An antibody Fv against a bacterial DUF309 protein

The starting design is an antibody Fv that sits across a loop and several helices of its target, a bacterial DUF309 domain-containing protein. Every structure here is computed rather than measured, and each outcome reflects how a model scores the predicted interface.

Target: MEPEFITPNSQRYSVRPFPAYRHLPFTNAHPFLDQDGHSYGEKLTPVDSFTTQNWHHCDEYLYSIDLFNHGFWWEAHERLKYVSIGAGRESEIGQFVQGLIQIAAALLKHFMQEETGASTLAELGAKRLQTFTGLYLGIDVDTLLAQLQDCLKTADAKYPQIHLVIS

Starting design: VH: QVQLQQSGPGLVKPSGTLSLTCAVSGASISSNSYWSWVRQSPGRGLEWIGGIAGNGRKFYSPSLKSRVTMSVDQPKNQFSLHLTSVTAADTAVYYCARKDDVDEYWGQGTLVTVSS VL: DIQLTQSPSSLSVSVGDRVTITCRASQAVFYELAWYQQKPGKAPKLLLYADGIRASGVPSRFSGSGSGTDFTLTISSLQPEDFATYYCQHNSNYQFFGGGTKVEIK

The predicted pose of the binder on its target:
Amino acid sequence: MEPEFITPNSQRYSVRPFPAYRHLPFTNAHPFLDQDGHSYGEKLTPVDSFTTQNWHHCDEYLYSIDLFNHGFWWEAHERLKYVSIGAGRESEIGQFVQGLIQIAAALLKHFMQEETGASTLAELGAKRLQTFTGLYLGIDVDTLLAQLQDCLKTADAKYPQIHLVIS
Amino acid sequence: QVQLQQSGPGLVKPSGTLSLTCAVSGASISSNSYWSWVRQSPGRGLEWIGGIAGNGRKFYSPSLKSRVTMSVDQPKNQFSLHLTSVTAADTAVYYCARKDDVDEYWGQGTLVTVSS
Amino acid sequence: DIQLTQSPSSLSVSVGDRVTITCRASQAVFYELAWYQQKPGKAPKLLLYADGIRASGVPSRFSGSGSGTDFTLTISSLQPEDFATYYCQHNSNYQFFGGGTKVEIK
């Protein structure tokens, strides 16, 4: 089944090709651990620097947003772990990215019809993000949280997408 | 209610094959579902043996991979474990389970003894 | 392969004690770490999933915390029914368990 999105064919921020498949835990190959996984042999490392001044130059972040916007939620949350670690987990930026990780995981669970886990992770992610008003790391936080809430309320809802704003 | 009922012999000779079946009631084995086998030697910790998705995709513990086969029989709503070339080290309580990160269901457990 | 190292391997404690059990993963495992309780002769029971979310029917005295590679299960005030062995588990296609921590009466 393919997810439906609010805006079909959303803008790409990275030139990197999408993975060969969306990982759905328990149903297909683990991307990094299985020999037939789409990222087998790739090693993820913390990004070197990730700040409010340079986020728009960080390809791992931009690629993670592309992944999020196209339903590669497992891949987005996995790569965002290394953005969060690179920013420092206890930092303001690290905590914001942690919220994005939770939202991606929530959307994955919702897609897999695991609604209790989806609701719980979405609440945790929203709680983290709601302390950041306006634009943060290019993200309109209020818009994202509204889209998330709408998505989880109905089985036929369209999935959220992040439209990065560079100012 | 989802229930898992295990069946299979409790005594296996060395170098033989351990074979267990888990019958599922209260739900159908679907392509999104994941079914696993776990064992526990007497007085020891839990050891994950492997899992099989409803679509037939298999994932085996690396330490057992060369000796393990799992299968799904969708018409019978059952999944099975086969472990070849058994030794006394394979004596354990074997559990089947339906596990994801929210819900879990376990079979009743089967003690399998490997002895002459 | 993800390896999970639990500590301690056993605890001798009294009812009412605060109990802390740790699990260290060989690689980062965000939102894929679960905790199980097992009593003798019984199948394991899921306590916490996704790094610390309580499973249905699990009392609030059980909590989980941690990030990346270091995770903690806490029992805030041990009850008589909590004497058991506790396992962490990486909950992915490969569902490896930690070595277990036996919580015994002092």
């Amino acid at each position: 089944m393919e997810p439906e999105f609010i805006t079909p064919n959303s803008q790409r921020y990275s030139v990197r090709p999408f993975p060969a498949y969306r990982h759905l835990p328990f149903t297909n190959a683990h991307p990094f651990l299985d020999q037939d996984g789409h990222s087998y042999g790739e090693k993820l490392t913390p990004v070197d620097s990730f700040t409010t001044q340079n986020w728009h130059h960080c390809d791992e972040y931009l690629y993670s947003i592309d992944l999020f916007n196209h339903g590669f939620w497992w891949e987005a949350h996995e790569r965002l772990k290394y953005v969060s670690i690179g920013a420092g987990r206890e930092s303001e930026i690290g905590q914001f990215v942690q919220g994005l990780i939770q939202i991606a995981a929530a959307l994955l669970k919702h897609f897999m019809q695991e609604e209790t886990g989806a609701s719980t992770l979405a609440e945790l992610g929203a709680k983290r993000l709601q302390t950041f008003t306006g634009l943060y790391l290019g993200i309109d936080v209020d818009t994202l949280l509204a889209q998330l809430q709408d998505c989880l309320k109905t089985a036929d809802a369209k999935y959220p997408q992040i439209h990065l704003v560079i100012s | 209610q989802v229930q898992l009922q295990q069946s299979g012999p409790g005594l296996v000779k060395p170098s033989g094959t351990l074979s267990l079946t888990c019958a599922v009631s209260g739900a159908s084995i679907s392509s999104n579902s994941y079914w696993s086998w776990v064992r526990q030697s007497p007085g020891r910790g839990l050891e994950w043996i492997g899992g099989i998705a409803g679509n037939g995709r298999k994932f085996y513990s690396p330490s057992l991979k060369s000796r393990v086969t799992m299968s799904v029989d969708q018409p019978k709503n059952q999944f099975s474990l086969h472990l070849t070339s058994v030794t006394a080290a394979d004596t354990a309580v074997y559990y089947c389970a339906r596990k994801d990160d929210v819900d879990e269901y376990w079979g009743q457990g089967t003690l399998v003894t490997v002895s002459s | 392969d993800i390896q999970l190292t639990q500590s301690p391997s056993s605890l001798s404690v009294s009812v009412g004690d605060r109990v802390t059990i740790t699990c260290r993963a060989s690689q980062a495992v965000f939102y894929e770490l679960a905790w199980y309780q097992q009593k003798p002769g019984k199948a394991p029971k899921l306590l916490l999933y996704a790094d610390g979310i309580r499973a249905s029917g699990v009392p609030s005295r059980f909590s989980g915390s941690g990030s990346g590679t270091d995770f903690t299960l806490t029992i805030s005030s041990l009850q008589p029914e909590d004497f058991a062995t506790y396992y962490c588990q990486h909950n992915s296609n490969y569902q490896f368990f930690g070595g277990g921590t036996k919580v015994e009466i002092k």

Numbering runs sequentially along each chain, not by an antibody convention. Heavy-chain Y34, N55 and R57 and light-chain N93 and Y94 meet the target loop from F26 to D36. Heavy-chain D101 pairs with target K109, while light-chain F30, Y31, E32 and I53 lie against the helices. Each mutant is compared with the parent sequence, meaning the best design so far.

Q: Light-chain I53, in CDR-L2, rests on target T120, L121 and L124. What does I53H do?

A: The mutant scores below the parent sequence. Histidine keeps only the contact with T120, and light-chain E32 ends up near the like charge of target E78. A polar ring probably suits the two leucines less well than a branched hydrocarbon does.

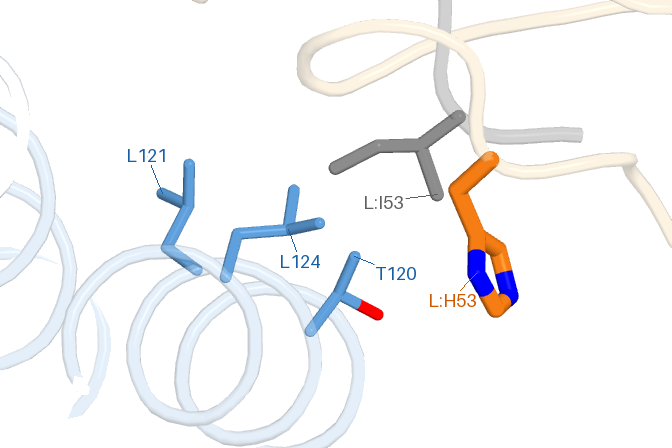
Light-chain I53H beside target T120, L121 and L124, with the old side chain gray, the new one orange and target residues blue. The close-ups each come from a single predicted structure, whose polar contacts are dashed; the text counts only contacts that most of the models share.

Q: Light-chain F30, in CDR-L1, lies against target K81 and I85, and Y94, in CDR-L3, touches and hydrogen-bonds to target D34. How does F30Y/Y94M fare?

A: Predicted binding is far weaker. The model cannot place this mutant reliably, so there are no new contacts to read. Methionine lacks the hydroxyl that can bond to aspartate, but either swap could be responsible.

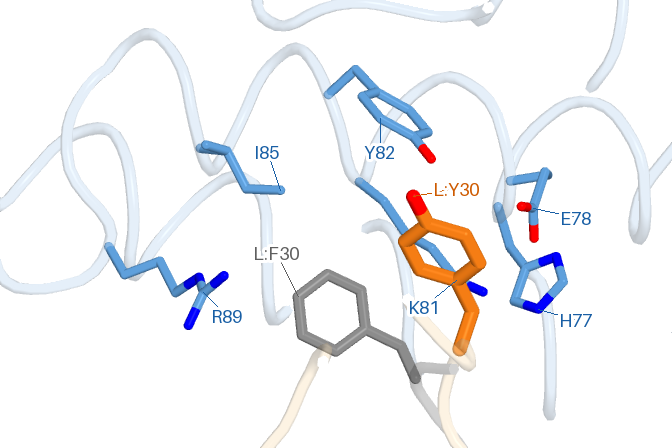
Light-chain F30Y laid onto the earlier pose, with target residues including K81, Y82 and I85.

Q: Heavy-chain R57, in CDR-H2, touches target A29 and forms a salt bridge with D36. What about R57T?

A: It is predicted to bind more weakly. Threonine rests on target T27 and the pose shifts. Despite some new contacts, heavy-chain N55 loses its bond to the T27 backbone and heavy-chain D101 its bridge to K109. Arginine's reach and charge may help hold this pose.

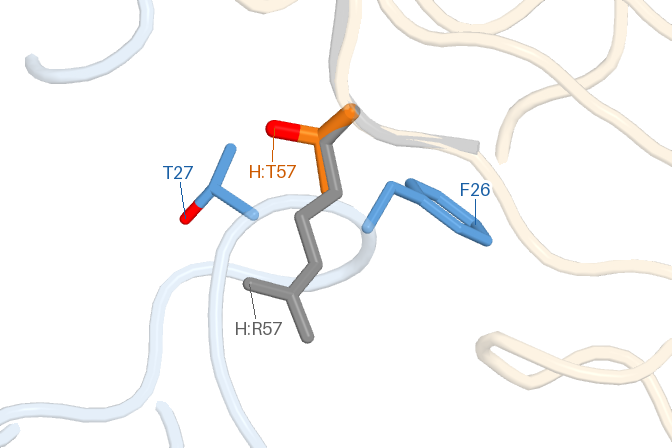
Heavy-chain R57T near target F26 and T27, with the old binder laid onto the new pose.

Q: Heavy-chain S33, in CDR-H1, has no lasting contact with the target. Does S33R matter?

A: This mutant scores above the parent sequence and replaces it. Arginine makes no stable contact either, so any effect seems indirect. Heavy-chain D101 gains a hydrogen bond to the backbone of target T116, though light-chain E32 comes close to target E78. The contacts do not fully explain the gain.

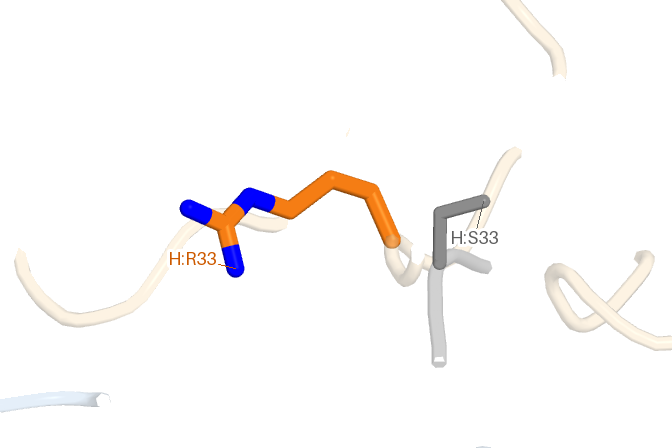
Heavy-chain S33R, with no target residue close enough to draw.

Q: Heavy-chain K99, in CDR-H3, leans on target F26. What follows from K99W?

A: The score falls below that of the parent sequence. Tryptophan finds no consistent partner, and the bond from heavy-chain D101 to target T116 disappears. Heavy-chain R33 gains a salt bridge with target E114, but heavy-chain D100 also approaches that acid. A flexible lysine may fit beside F26 where a rigid double ring cannot.

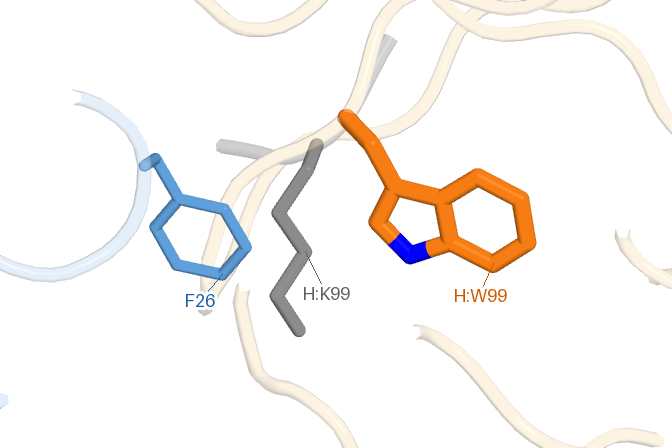
Heavy-chain K99W beside target F26.

Q: Heavy-chain Y34, in CDR-H1, also sits against target F26. What happens with Y34E?

A: Weaker binding is predicted. Glutamate still touches F26, as heavy-chain F59 now does, but a carboxylate is probably a poorer neighbour for that nonpolar ring than tyrosine is.

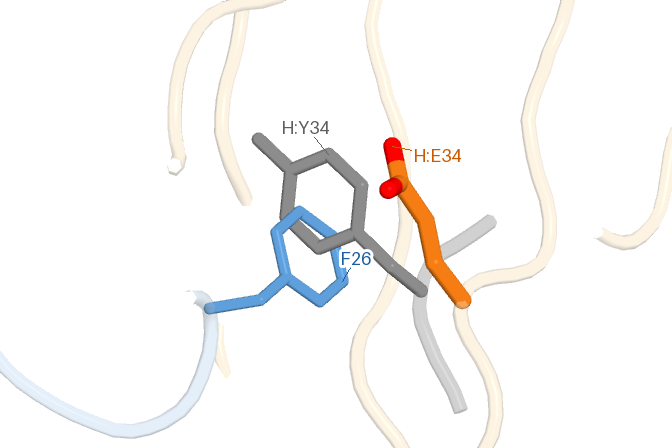
Heavy-chain Y34E beside target F26.

Q: Heavy-chain F59, in CDR-H2, grazes target T27, N28 and D34. Heavy-chain D101, in CDR-H3, bridges to target K109, lies against the like-charged E114 and bonds to the backbone of T116 and G117. Where does F59Y/D101A land?

A: It scores far below the parent sequence. Tyrosine touches D34 and gains a hydrogen bond to it, while alanine keeps only the contact with E114. Losing the carboxylate's salt bridge and backbone bonds plausibly outweighs relief from repulsion, although the two swaps cannot be separated.

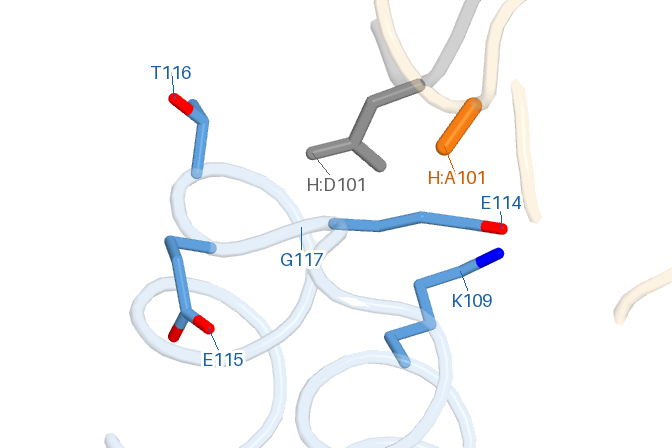
Heavy-chain D101A with target K109 and E114 through G117.

Q: Given that heavy-chain F59 only brushes target T27, N28 and D34, what does F59G do alone?

A: The mutant is predicted to bind far more weakly. Glycine makes no lasting contact, heavy-chain D101 loses its bond to target T116, and light-chain A28 leaves target Y82. The ring may support the binder's own loops, so sparse target contact need not make a residue dispensable.

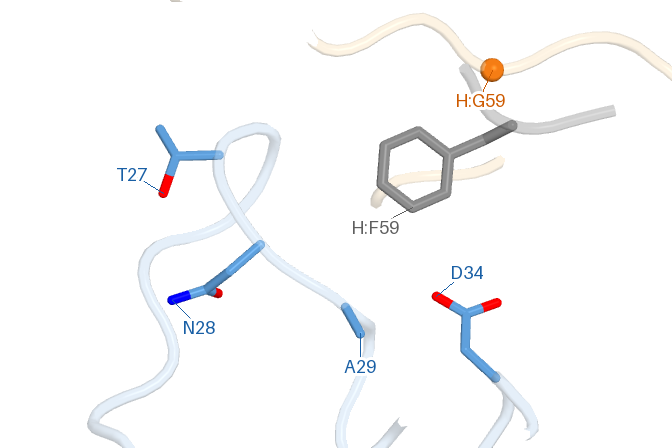
Heavy-chain F59G near target T27, N28, A29 and D34.

Q: Heavy-chain R33 has no regular target partner, while R57 reaches target A29 and D36. How does R33T/R57Y compare?

A: Its score is far below that of the parent sequence. Threonine stays out of steady contact, and tyrosine lies on target T27 and N28 without a salt bridge. Heavy-chain N55 and D101 lose their bonds to the target T27 and T116 backbones, respectively. Removing either arginine could contribute.

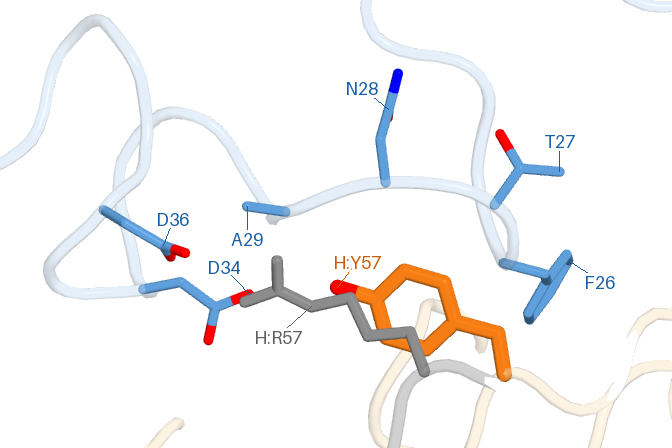
Heavy-chain R57Y with target residues including T27, N28, A29 and D36.

Q: With heavy-chain Y34 on target F26, and R57 on target A29 and D36, what comes of Y34F/R57Y?

A: Here too, predicted binding is far weaker. Phenylalanine keeps the F26 contact, and tyrosine again settles on T27 and N28. Heavy-chain D101 loses its T116 bond, and light-chain I53 leaves target L121. R57Y is the shared suspect in both pairs, but it is never tested alone.

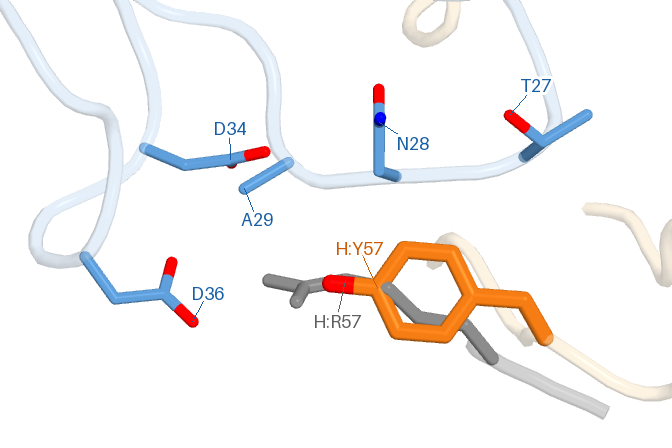
Heavy-chain R57Y with target T27, N28, A29, D34 and D36.

Q: Heavy-chain F59 skims target T27, N28 and D34. What is the effect of F59L?

A: The mutant scores below the parent sequence, though by less than the glycine version. Leucine holds no target contact, and backbone bonds from heavy-chain N55 to target T27 and from heavy-chain D101 to target T116 and G117 vanish. Its bulk may replace only part of the ring's support.

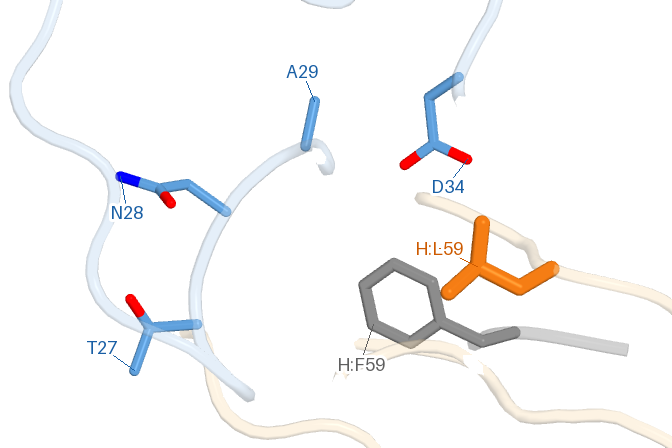
Heavy-chain F59L near target T27, N28, A29 and D34.

Q: Heavy-chain Y34 meets target F26 with a single ring. What does Y34W bring?

A: A far lower score results. Tryptophan still touches F26, but heavy-chain R57 trades target A29 and D36 for T27. The larger ring probably disturbs how neighbouring residues meet this loop.

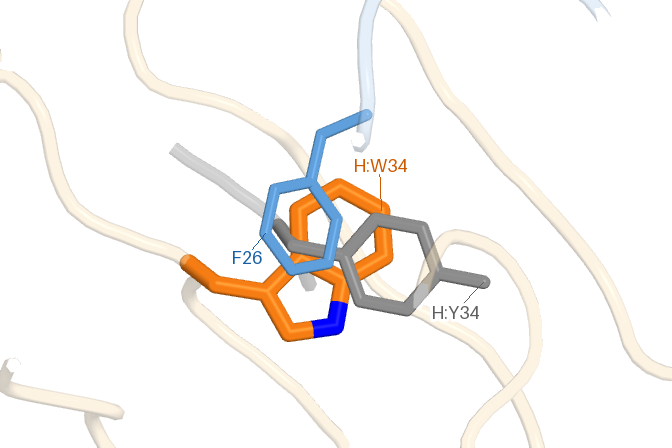
Heavy-chain Y34W beside target F26.

Q: Light-chain S92, in CDR-L3, makes slight contact with target F26 and H30. How does S92Y do?

A: It is predicted to bind more weakly. Tyrosine bonds to target H23 and lies against H23, P25 and H30. However, light-chain A28, F30 and E32 lose contacts with target Y82, K81 and W74, respectively. The added bulk seems to win local contacts at the expense of CDR-L1.

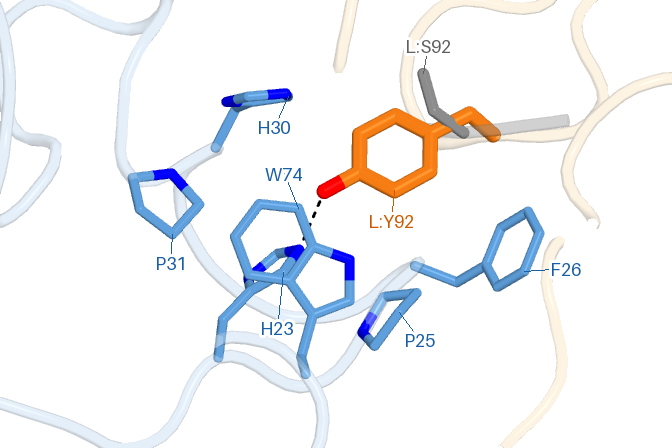
Light-chain S92Y with target residues including H23, P25, H30 and W74.

Q: Heavy-chain Y34 rests on target F26, and light-chain S92 grazes F26 and H30. What of Y34H/S92N?

A: The pair scores below the parent sequence. Histidine stays on F26, while asparagine only brushes target H23, P25, F26, H30 and W74. Heavy-chain D101 loses its T116 bond. Neither swap adds a firm interaction, and their shares of the loss are unknown.

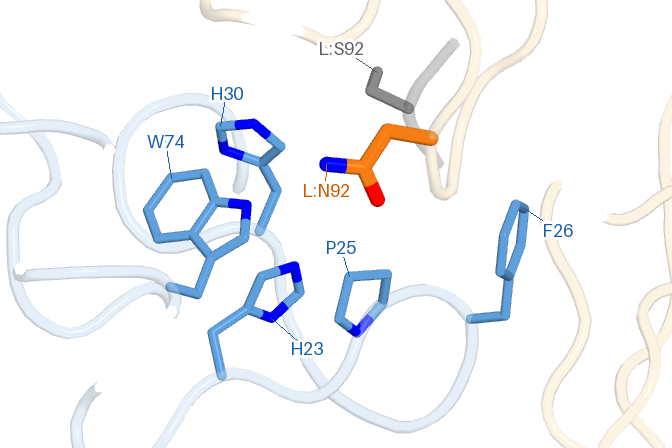
Light-chain S92N with target H23, P25, F26, H30 and W74.

Q: In the current parent sequence, light-chain Y31, in CDR-L1, bonds to target Q98 and touches I101 and Q102. What does Y31F do?

A: Tighter binding is predicted, and this becomes the parent sequence. Phenylalanine gives up the hydrogen bond but lies against all three residues. Light-chain E32 gains a bond to target H77, while light-chain F30 loses its backbone bond to K81 and I53 leaves L121. Without a hydroxyl to satisfy, the ring may settle more easily.

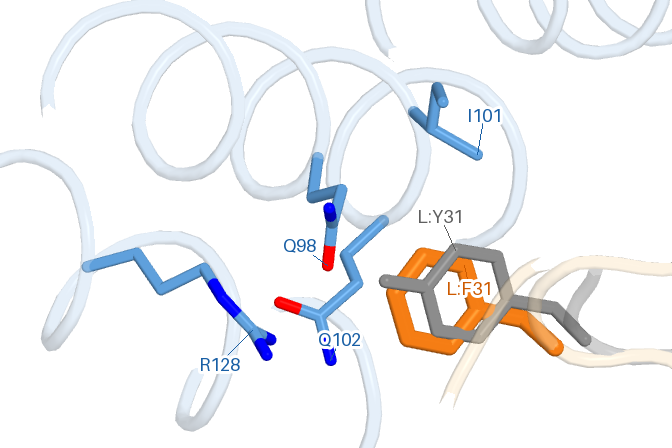
Light-chain Y31F with target Q98, I101, Q102 and R128.

Q: Heavy-chain A53, in CDR-H2, touches target T27, and light-chain S92 lightly meets target F26 and H30. How does A53G/S92D turn out?

A: It scores above the parent sequence, and both swaps are kept. Glycine just reaches F26, while aspartate bonds to target H23 and W74 and rests on P25 and H30. The pose shifts: heavy-chain D101 adds a bond to the target E115 backbone, and heavy-chain R57 loses its bridges to D34 and D36. A compact carboxylate plausibly suits the histidine and tryptophan donors, but neither swap can take sole credit.

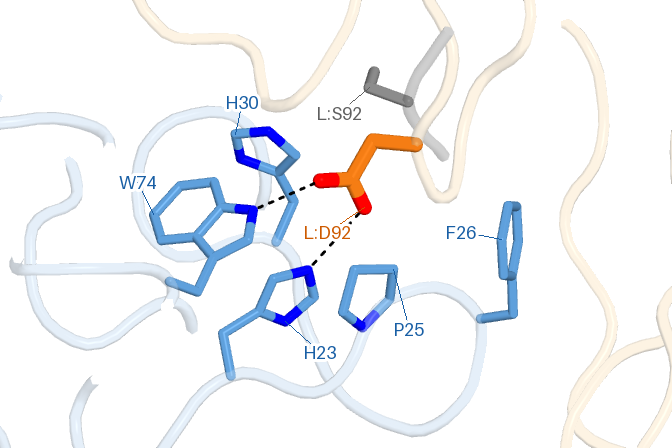
Light-chain S92D with target H23, P25, F26, H30 and W74.

The best design overall carries heavy-chain S33R/A53G and light-chain Y31F/S92D. It scores far above the start, and its interface is confidently predicted.

Final design: VH: QVQLQQSGPGLVKPSGTLSLTCAVSGASISSNRYWSWVRQSPGRGLEWIGGIGGNGRKFYSPSLKSRVTMSVDQPKNQFSLHLTSVTAADTAVYYCARKDDVDEYWGQGTLVTVSS VL: DIQLTQSPSSLSVSVGDRVTITCRASQAVFFELAWYQQKPGKAPKLLLYADGIRASGVPSRFSGSGSGTDFTLTISSLQPEDFATYYCQHNDNYQFFGGGTKVEIK

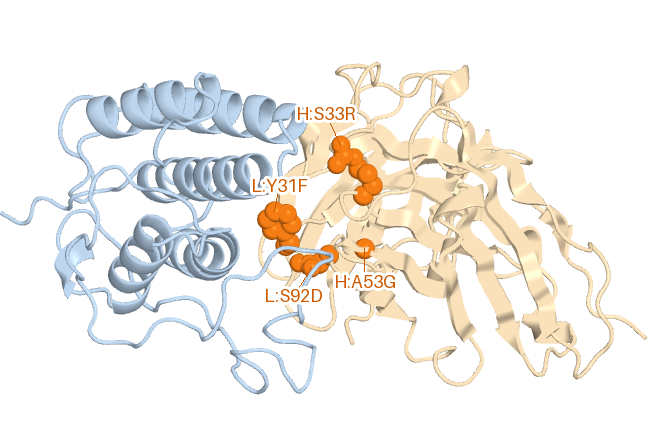
The final complex, with the target pale blue, the binder pale orange and side chains that differ from the start as orange spheres.

The predictions favor aromatic rings around target F26: tyrosine at heavy-chain 34 and phenylalanine at heavy-chain 59. They favor keeping heavy-chain D101, which ends up bonded to the backbone of target E115 through G117, and light-chain N93 and Y94, which hold the target's F26 and N28 backbone and D34. Arginine is preferred at heavy-chain 33 and 57, although the final pose shows no steady contact for the first and no salt bridge for the second.

On the helices, the predictions favor nonpolar side chains: light-chain I53 against target T120, L121 and L124, and light-chain F31, which finally sits among target P25, W74, H77, A105 and L108. Beside it, light-chain E32 now supplies the salt bridge to target K109. Aspartate at light-chain 92, tested only with glycine at heavy-chain 53, suits target H23 and W74.

The swaps to avoid, by these predictions, are tryptophan at heavy-chain 34 or 99, an acid at heavy-chain 34, a smaller side chain at heavy-chain 57 or 59, histidine at light-chain 53 and tyrosine at light-chain 92, where new local contacts come with losses elsewhere.